User: The target is an acyl dehydratase from Kiloniellaceae.

Target sequence: MHSKYLDEFEAGQAYTTAKASLSEGQILDFAMMYDPQHMHIDHQAAETGPFGGVIASGFQTLSLSFRLFYDLGLIRQTNIIGVGMDELRWTAPVYPKDALQVMARVTEVRPSASKPDRGTLKWYLETINHKGDMVMHVDLIMILRRDPSQA

Starting minibinder sequence: MNVREFAELYGSQRAYITVSELDVQAMSDAEAERTLRRKVEGMLPRVFEIIRILNPDGLDQGSDEAELREELRPEWLAELRRLVREKRAAA

Co-folded model of the target and the binder:
């Protein structure tokens, strides 16, 4: 399957991903490895805490969100490199078995002034749960290949 | 947190999750015991995978992992059995 070149994107294009969820075991394993805060690990403490139960690490939600976006197949062969992220916010807790889905929108397409074979592609991503609540948003910045016939 | 504390925390929380997912009222004692033993054998390699990533020299000696594994196995099985008894009694 062919990815899209930079030239095939334009600001305002939007995509919706498949859904995915995290099990309690996946949340525990990620947290024990990467983010061992009590609200992500300790069921007894979390039940009496502000969230009423264990919640996923925000970093895990971000990682899953990118995987859902990546699986759209739009950049597999044309992405040169991710440059960064801006405006990351975790806006609601993510509970075990919450069904998460990403809505991705192209916000900027900018051919490189100095390198005609590539340019910058920016996205706004928001992740929503099965209740329609936004649980995070982030801006992604990446460098993509241009169509060789356009360089 | 040291390796032993990490493994003990993992085991207690994984045991909680494991038993919360079991229909313990629908299981015979023999079925429960077989299931718990199988679950412990799945938990052990998992915790050491995580430990090795975070602290590749964390046990410093390979014998320390084997010793810790043999200490954790009966501890985790006992914790799982305790949680099953509690869940059955609460029903």
């Amino acid at each position: 399957m062919h990815s899209k070149y930079l030239d095939e994107f334009e600001a305002g294009q939007a995509y919706t991903t498949a859904k995915a969820s995290l099990s309690e075991g996946q949340i525990l394993d990620f947290a024990m490895m990467y983010d061992p805060q009590h609200m992500h690990i300790d069921h007894q403490a979390a039940e009496t805490g502000p969230f009423g139960g264990v919640i996923a690490s925000g970093f895990q939600t971000l990682s899953l969100s990118f995987r859902l976006f990546y699986d759209l197949g739009l950049i597999r062969q044309t992405n040169i490199i991710g440059v960064g992220m801006d405006e990351l916010r975790w806006t609601a807790p993510v509970y075990p078995k919450d069904a998460l889905q990403v809505m991705a929108r192209v916000t900027e397409v900018r051919p490189s002034a100095s390198k005609p074979d590539r340019g910058t592609l920016k996205w706004y991503l928001e992740t929503i749960n099965h209740k329609g609540d936004m649980v995070m948003h982030v801006d992604l910045i990446m460098i993509l290949r241009r169509d060789p016939s356009q360089a | 947190m040291n390796v032993r504390e990490f493994a003990e925390l993992y085991g207690s929380q994984r045991a909680y999750i494991t038993v919360s997912e079991l229909d313990v009222q629908a299981m015979s004692d023999a079925e429960a015991e077989r299931t718990l033993r199988r679950k412990v054998e799945g938990m052990l390699p998992r915790v050491f995978e995580i430990i090795r990533i975070l602290n590749p020299d964390g046990l410093d000696q390979g014998s320390d992992e084997a010793e810790l594994r043999e200490e954790l196995r009966p501890e985790w099985l006992a914790e799982l059995r305790r949680l099953v008894r509690e869940k059955r009694a609460a029903a």

Reply: All structures and shifts in binding described here are computed predictions, not measurements.

User: What does Phe6→Leu/Gln13→Tyr/Ile17→His do in the binder's first helix? Phe6 rests on target Met32, Gln13 hydrogen-bonds to target His43, and Ile17 touches target Glu24, Leu28 and His43.

Reply: It is predicted to weaken binding greatly, so the starting design remains the template. No reliable pose emerges, leaving the cause unclear.

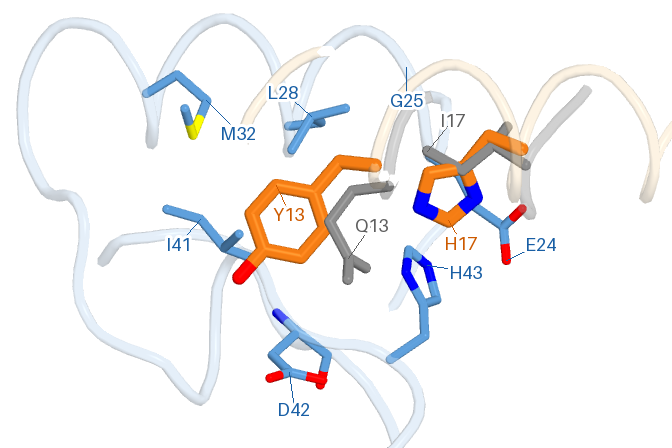
Gln13→Tyr/Ile17→His is overlaid on the earlier pose near target Glu24, Leu28 and His43, with old side chains gray, new ones orange and target residues blue. Only one of the repeated predictions is pictured each time, with dashes for its possible hydrogen bonds; only those that persist from model to model count as bonds in the text.

User: What about Gln13→Arg/Ile50→Phe? Gln13 also lies against target Leu28, Ile41 and Asp42, while Ile50, in helix 2, touches target Met33.

Reply: Predicted affinity falls sharply, and the variant cannot be placed with confidence. Both replacements are larger, so crowding at either site is possible.

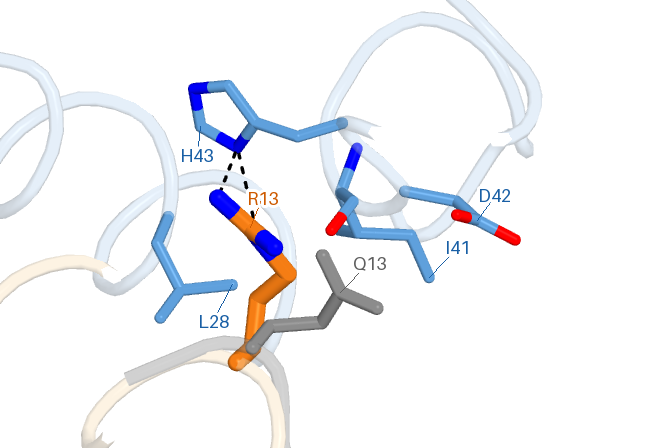
Gln13→Arg is shown with target Leu28, Ile41, Asp42 and His43.

User: And Phe6→Lys/Arg46→Met/Ile50→Lys? Phe6 and Ile50 cover target Met32 and Met33, and Arg46 forms a salt bridge with target Asp29.

Reply: This is a far poorer predicted binder, with no dependable pose. Putting charges beside greasy methionines while removing a salt bridge plausibly spoils the match.

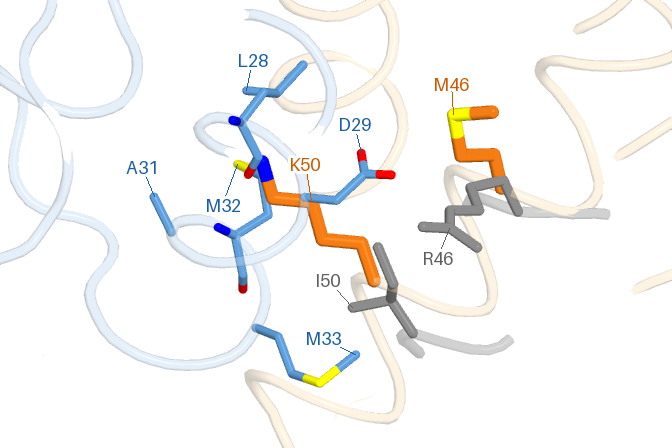
Arg46→Met/Ile50→Lys is overlaid on the earlier pose beside target Asp29, Met32 and Met33.

User: How does Leu9→Trp/Tyr16→Asn fare? Leu9 touches target Met32 and Ile41; Tyr16 leans on target His43 and hydrogen-bonds to target Glu47.

Reply: It is predicted to diminish binding severely. Its placement is uncertain, but tryptophan may be too bulky for leucine's space, or asparagine too short to replace tyrosine.

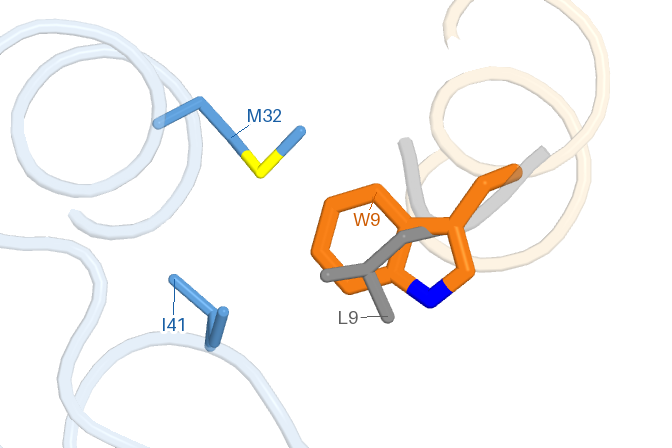
Leu9→Trp appears beside target Met32 and Ile41.

User: What happens with Phe6→Tyr/Ile50→Met, where the old residues touch target Met32 and Met33, respectively?

Reply: Predicted affinity rises greatly, and this variant becomes the template. Tyr6 keeps the contact with target Met32 and hydrogen-bonds to its backbone, while Met50 reaches both target methionines. A flexible, nonpolar chain may fit this patch better than branched isoleucine, though either change could supply the gain.

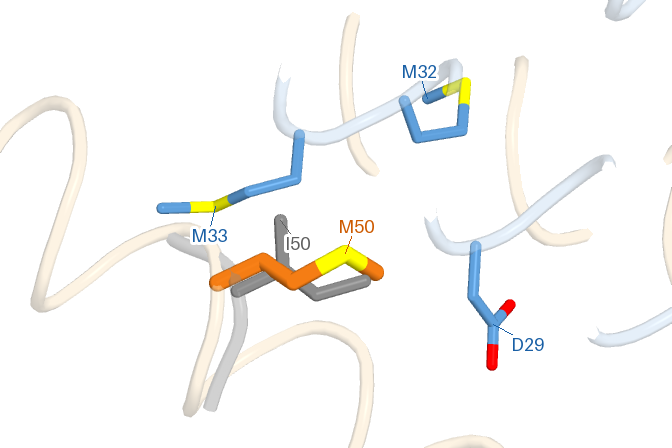
Ile50→Met is shown with target Asp29, Met32 and Met33.

User: What about Gln13→Arg/Arg14→Tyr/Ile17→Ala? Gln13 hydrogen-bonds to target His43, and Ile17 touches target Glu24 and Leu28. Arg14 pairs with target Asp29 and hydrogen-bonds to the backbone of target Gly25.

Reply: The variant is a much poorer predicted binder and has no trustworthy pose. Disturbing hydrogen bonds, a salt bridge and nonpolar packing together probably removes too much support from helix 1.

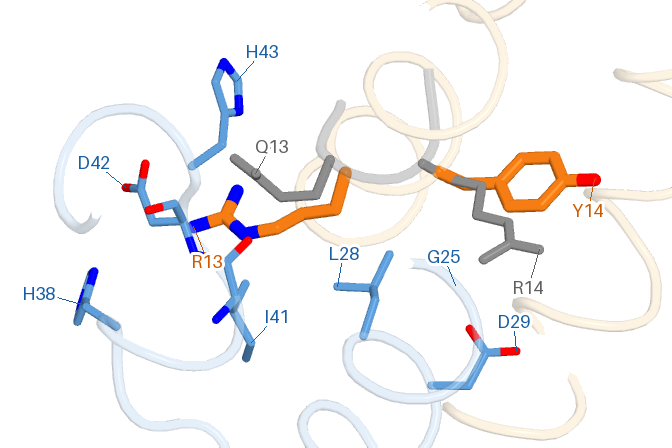
Gln13→Arg/Arg14→Tyr is overlaid on the earlier pose near target Gly25, Leu28, Asp29 and His43.

User: And Tyr6→Phe/Arg14→Ala/Arg46→Phe? Tyr6 hydrogen-bonds to target Met32, and both arginines pair with target Asp29.

Reply: This is predicted to weaken binding. Phe6 keeps its packing without the hydrogen bond, Ala14 only grazes target Leu28, and Phe46 lies against target Asp29 without balancing its charge. The lost salt bridges are the likeliest cause.

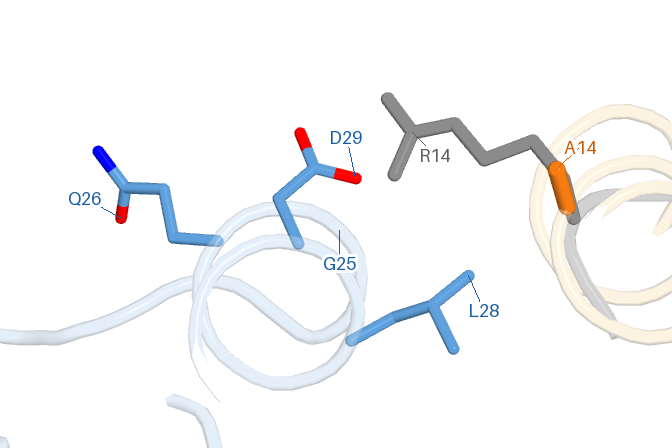
Arg14→Ala appears with target Gly25, Gln26, Leu28 and Asp29.

User: What does Tyr6→Lys/Ile53→Met do? Tyr6 sits on target Met32, and Ile53, in helix 2, on target Met33.

Reply: Predicted affinity falls steeply. Met53 still meets target Met33, but Lys6 hardly engages target Met32. Binder Tyr10 and Leu54 also lose their packing against target Asp29 and Met33, respectively. Both variants containing Lys6 fare badly, suggesting that a ring suits this site, although neither isolates the change.

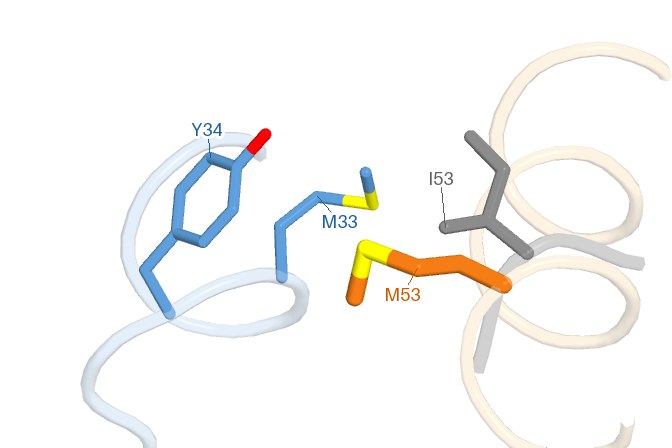
Ile53→Met is shown beside target Met33 and Tyr34.

User: How about Arg14→Thr/Arg46→Asn, replacing the salt-bridge partners of target Asp29?

Reply: It is predicted to diminish binding greatly. Thr14 scarcely reaches target Leu28, and Asn46 only brushes target Asp29. Binder Tyr10 also loses its contacts with both, including a hydrogen bond. Short, neutral side chains seem unable to replace the arginines' reach and charge.

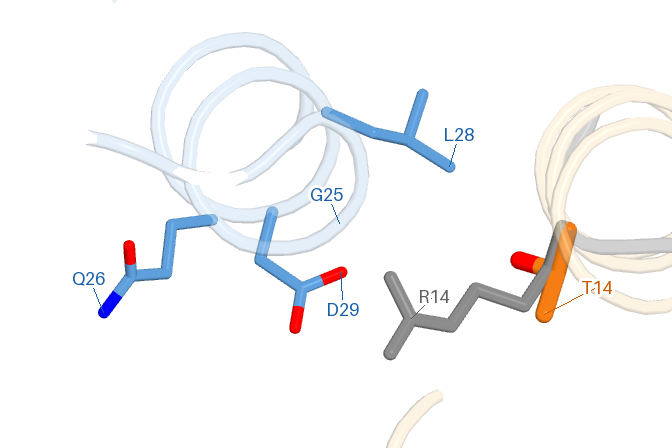
Arg14→Thr appears with target Gly25, Gln26, Leu28 and Asp29.

User: What follows from Tyr6→Phe/Ser12→Arg/Ser20→Lys? Tyr6 hydrogen-bonds to target Met32, Ser12 has no lasting target contact, and Ser20 just grazes target Glu24.

Reply: This is a better predicted binder and becomes the template. Lys20 lies against target Glu24 and forms a salt bridge, the likeliest source of the gain, since Arg12 finds no stable partner. Binder Met50 trades target Met32 for Asp29. Phe6 still covers target Met32, so the tyrosine hydroxyl appears dispensable here.

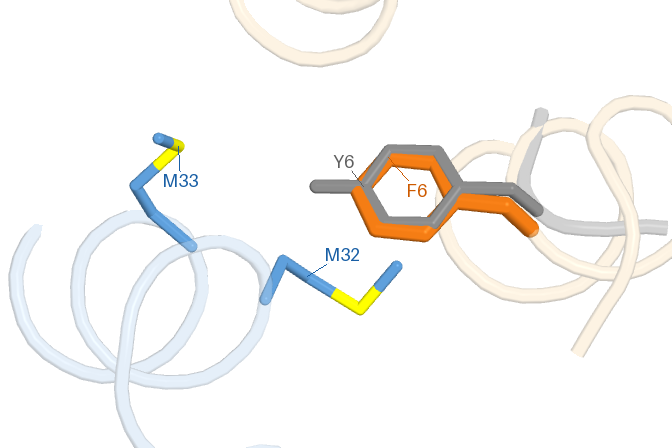
Tyr6→Phe is shown beside target Met32 and Met33.

User: And Gln13→Glu/Arg73→Glu? Gln13 nestles among target Leu28, Ile41 and Asp42 and hydrogen-bonds to target His43. Arg73, in helix 3, makes no lasting target contact.

Reply: The pair is predicted to boost binding and joins the template. Glu13, shaped much like glutamine, preserves the packing and hydrogen bonds despite the nearby negative charge of target Asp42. Binder Arg12 now pairs with that aspartate, which may offset the repulsion. Meanwhile, Tyr16 loses its bond to target Glu47, and Ile17 its contact with target His43. Glu73 stays off the interface, but an indirect contribution cannot be excluded.

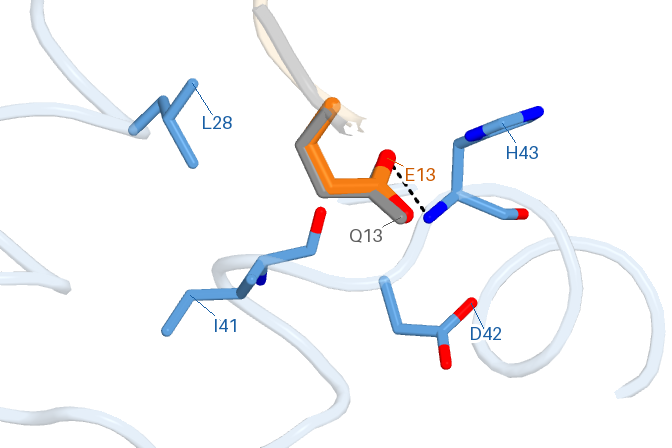
Gln13→Glu appears among target Leu28, Ile41, Asp42 and His43.

User: What about Arg12→Leu/Glu13→Ser/Met50→Gly? Arg12 pairs with target Asp42, Glu13 hydrogen-bonds to target His43, and Met50 touches target Asp29 and Met33.

Reply: Predicted affinity falls a long way, and no convincing pose remains. The changes probably strip contacts from both helices, and glycine may also destabilize helix 2.

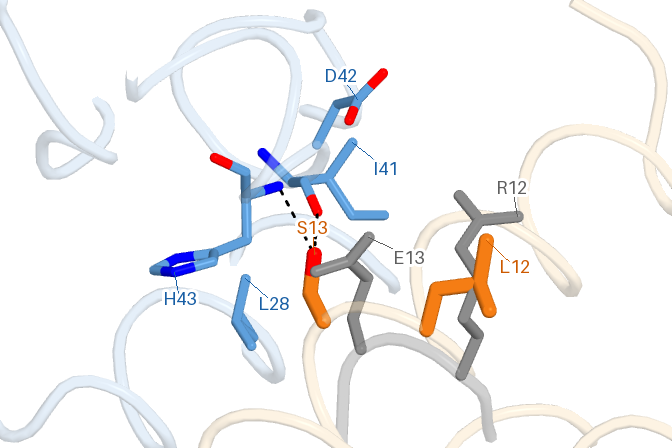
Arg12→Leu/Glu13→Ser is shown with target Leu28, Ile41, Asp42 and His43.

User: How does Arg14→Lys/Ile17→Gln fare? Arg14 engages target Gly25, Leu28 and Asp29, while Ile17 rests on target Glu24 and Leu28.

Reply: It is a poorer predicted binder. Lys14 keeps the salt bridge but loses the packing and backbone hydrogen bond at target Gly25. Gln17 retains its packing and bonds to the backbone of target Glu24, while binder Lys20 stops resting against that residue. Arginine's broad guanidinium group may offer more than charge alone, though Gln17 could share the blame.

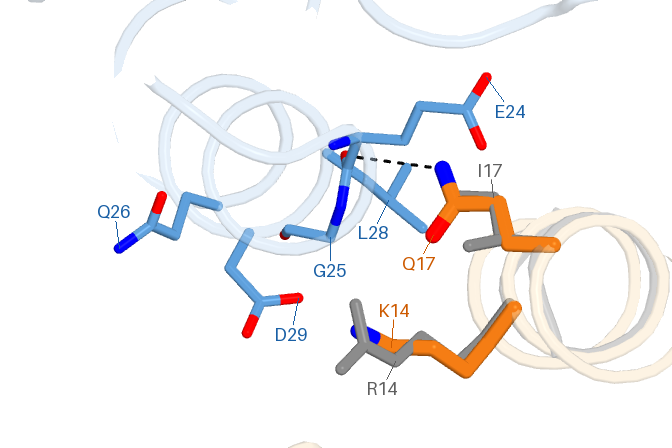
Arg14→Lys/Ile17→Gln appears beside target Glu24, Gly25, Leu28 and Asp29.

User: What does Ala30→Glu/Leu68→Ser do? These binder residues sit in helices 2 and 3, without stable target contacts.

Reply: It is predicted to weaken binding. Neither new residue engages the target, yet Leu9 loses target Met32 and Arg14 loses target Gly25. Glu13 gains packing against target His43, and binder Met43 reaches target Asp29 and Met33. Direct contacts do not explain the result; a shift in the helical bundle might.

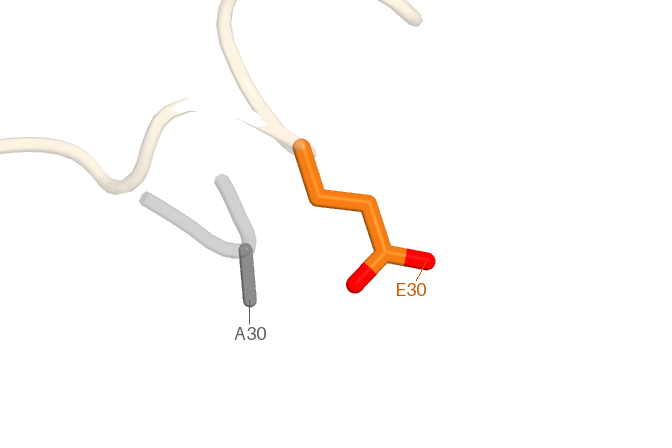
Ala30→Glu is shown with the old binder overlaid on the new pose and no target residue near enough to draw.

User: And Glu13→Val/Arg46→Gln? Glu13 hydrogen-bonds to target His43, and Arg46 pairs with target Asp29.

Reply: Predicted affinity falls sharply. Val13 touches target Leu28 and Ile41, but its side chain cannot hydrogen-bond, and Gln46 hardly reaches target Asp29. Arg14 loses target Gly25, while Arg12 gains a hydrogen bond to target Gln44. The missing polar contacts probably outweigh that addition.

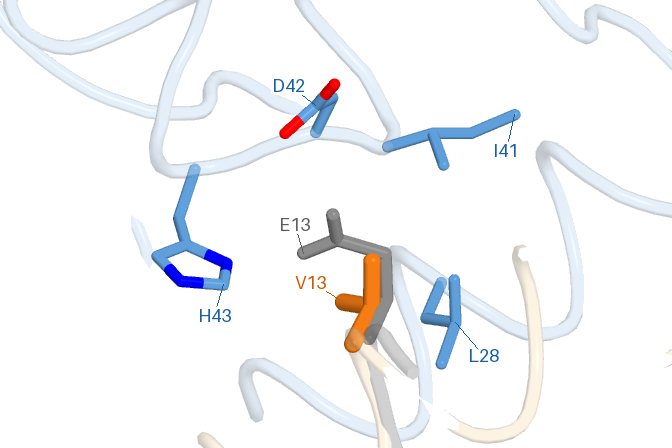
Glu13→Val appears among target Leu28, Ile41, Asp42 and His43.

User: Which design is best overall?

Reply: The template carrying Ser12→Arg/Gln13→Glu/Ser20→Lys/Ile50→Met/Arg73→Glu is a far better predicted binder than the start, with a confidently modelled interface. Position 6 is back to phenylalanine.

Final sequence: MNVREFAELYGRERAYITVKELDVQAMSDAEAERTLRRKVEGMLPRVFEMIRILNPDGLDQGSDEAELREELEPEWLAELRRLVREKRAAA

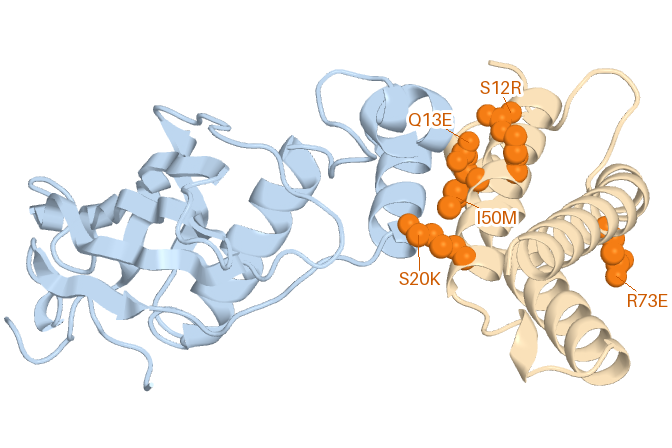
The whole final complex shows the target in pale blue and the binder in pale orange, with side chains that differ from the start as orange spheres.

User: What does this target want from a binder?

Reply: The predictions favor nonpolar cover over target Leu28, Met32, Met33 and Ile41. In helix 1 this comes from an aromatic ring at position 6, together with Leu9, Tyr10 and Ile17. Helix 2 adds Met50, Ile53 and Leu54.

Around that patch, they favor long, positive side chains facing the target's acids: Arg14 and Arg46 at target Asp29, Lys20 at target Glu24, and Arg12 at target Asp42. Binder position 13 suits glutamate or glutamine, which hydrogen-bond to target His43 while Tyr16 rests against it.

Because the changes come in groups, individual preferences remain inferences. The predictions argue against lysine facing the target methionines, replacing Arg14 or Arg46, and either bulky or short side chains at position 13. They also favor caution with Ala30 and Leu68 of the binder, even though neither lies in the interface.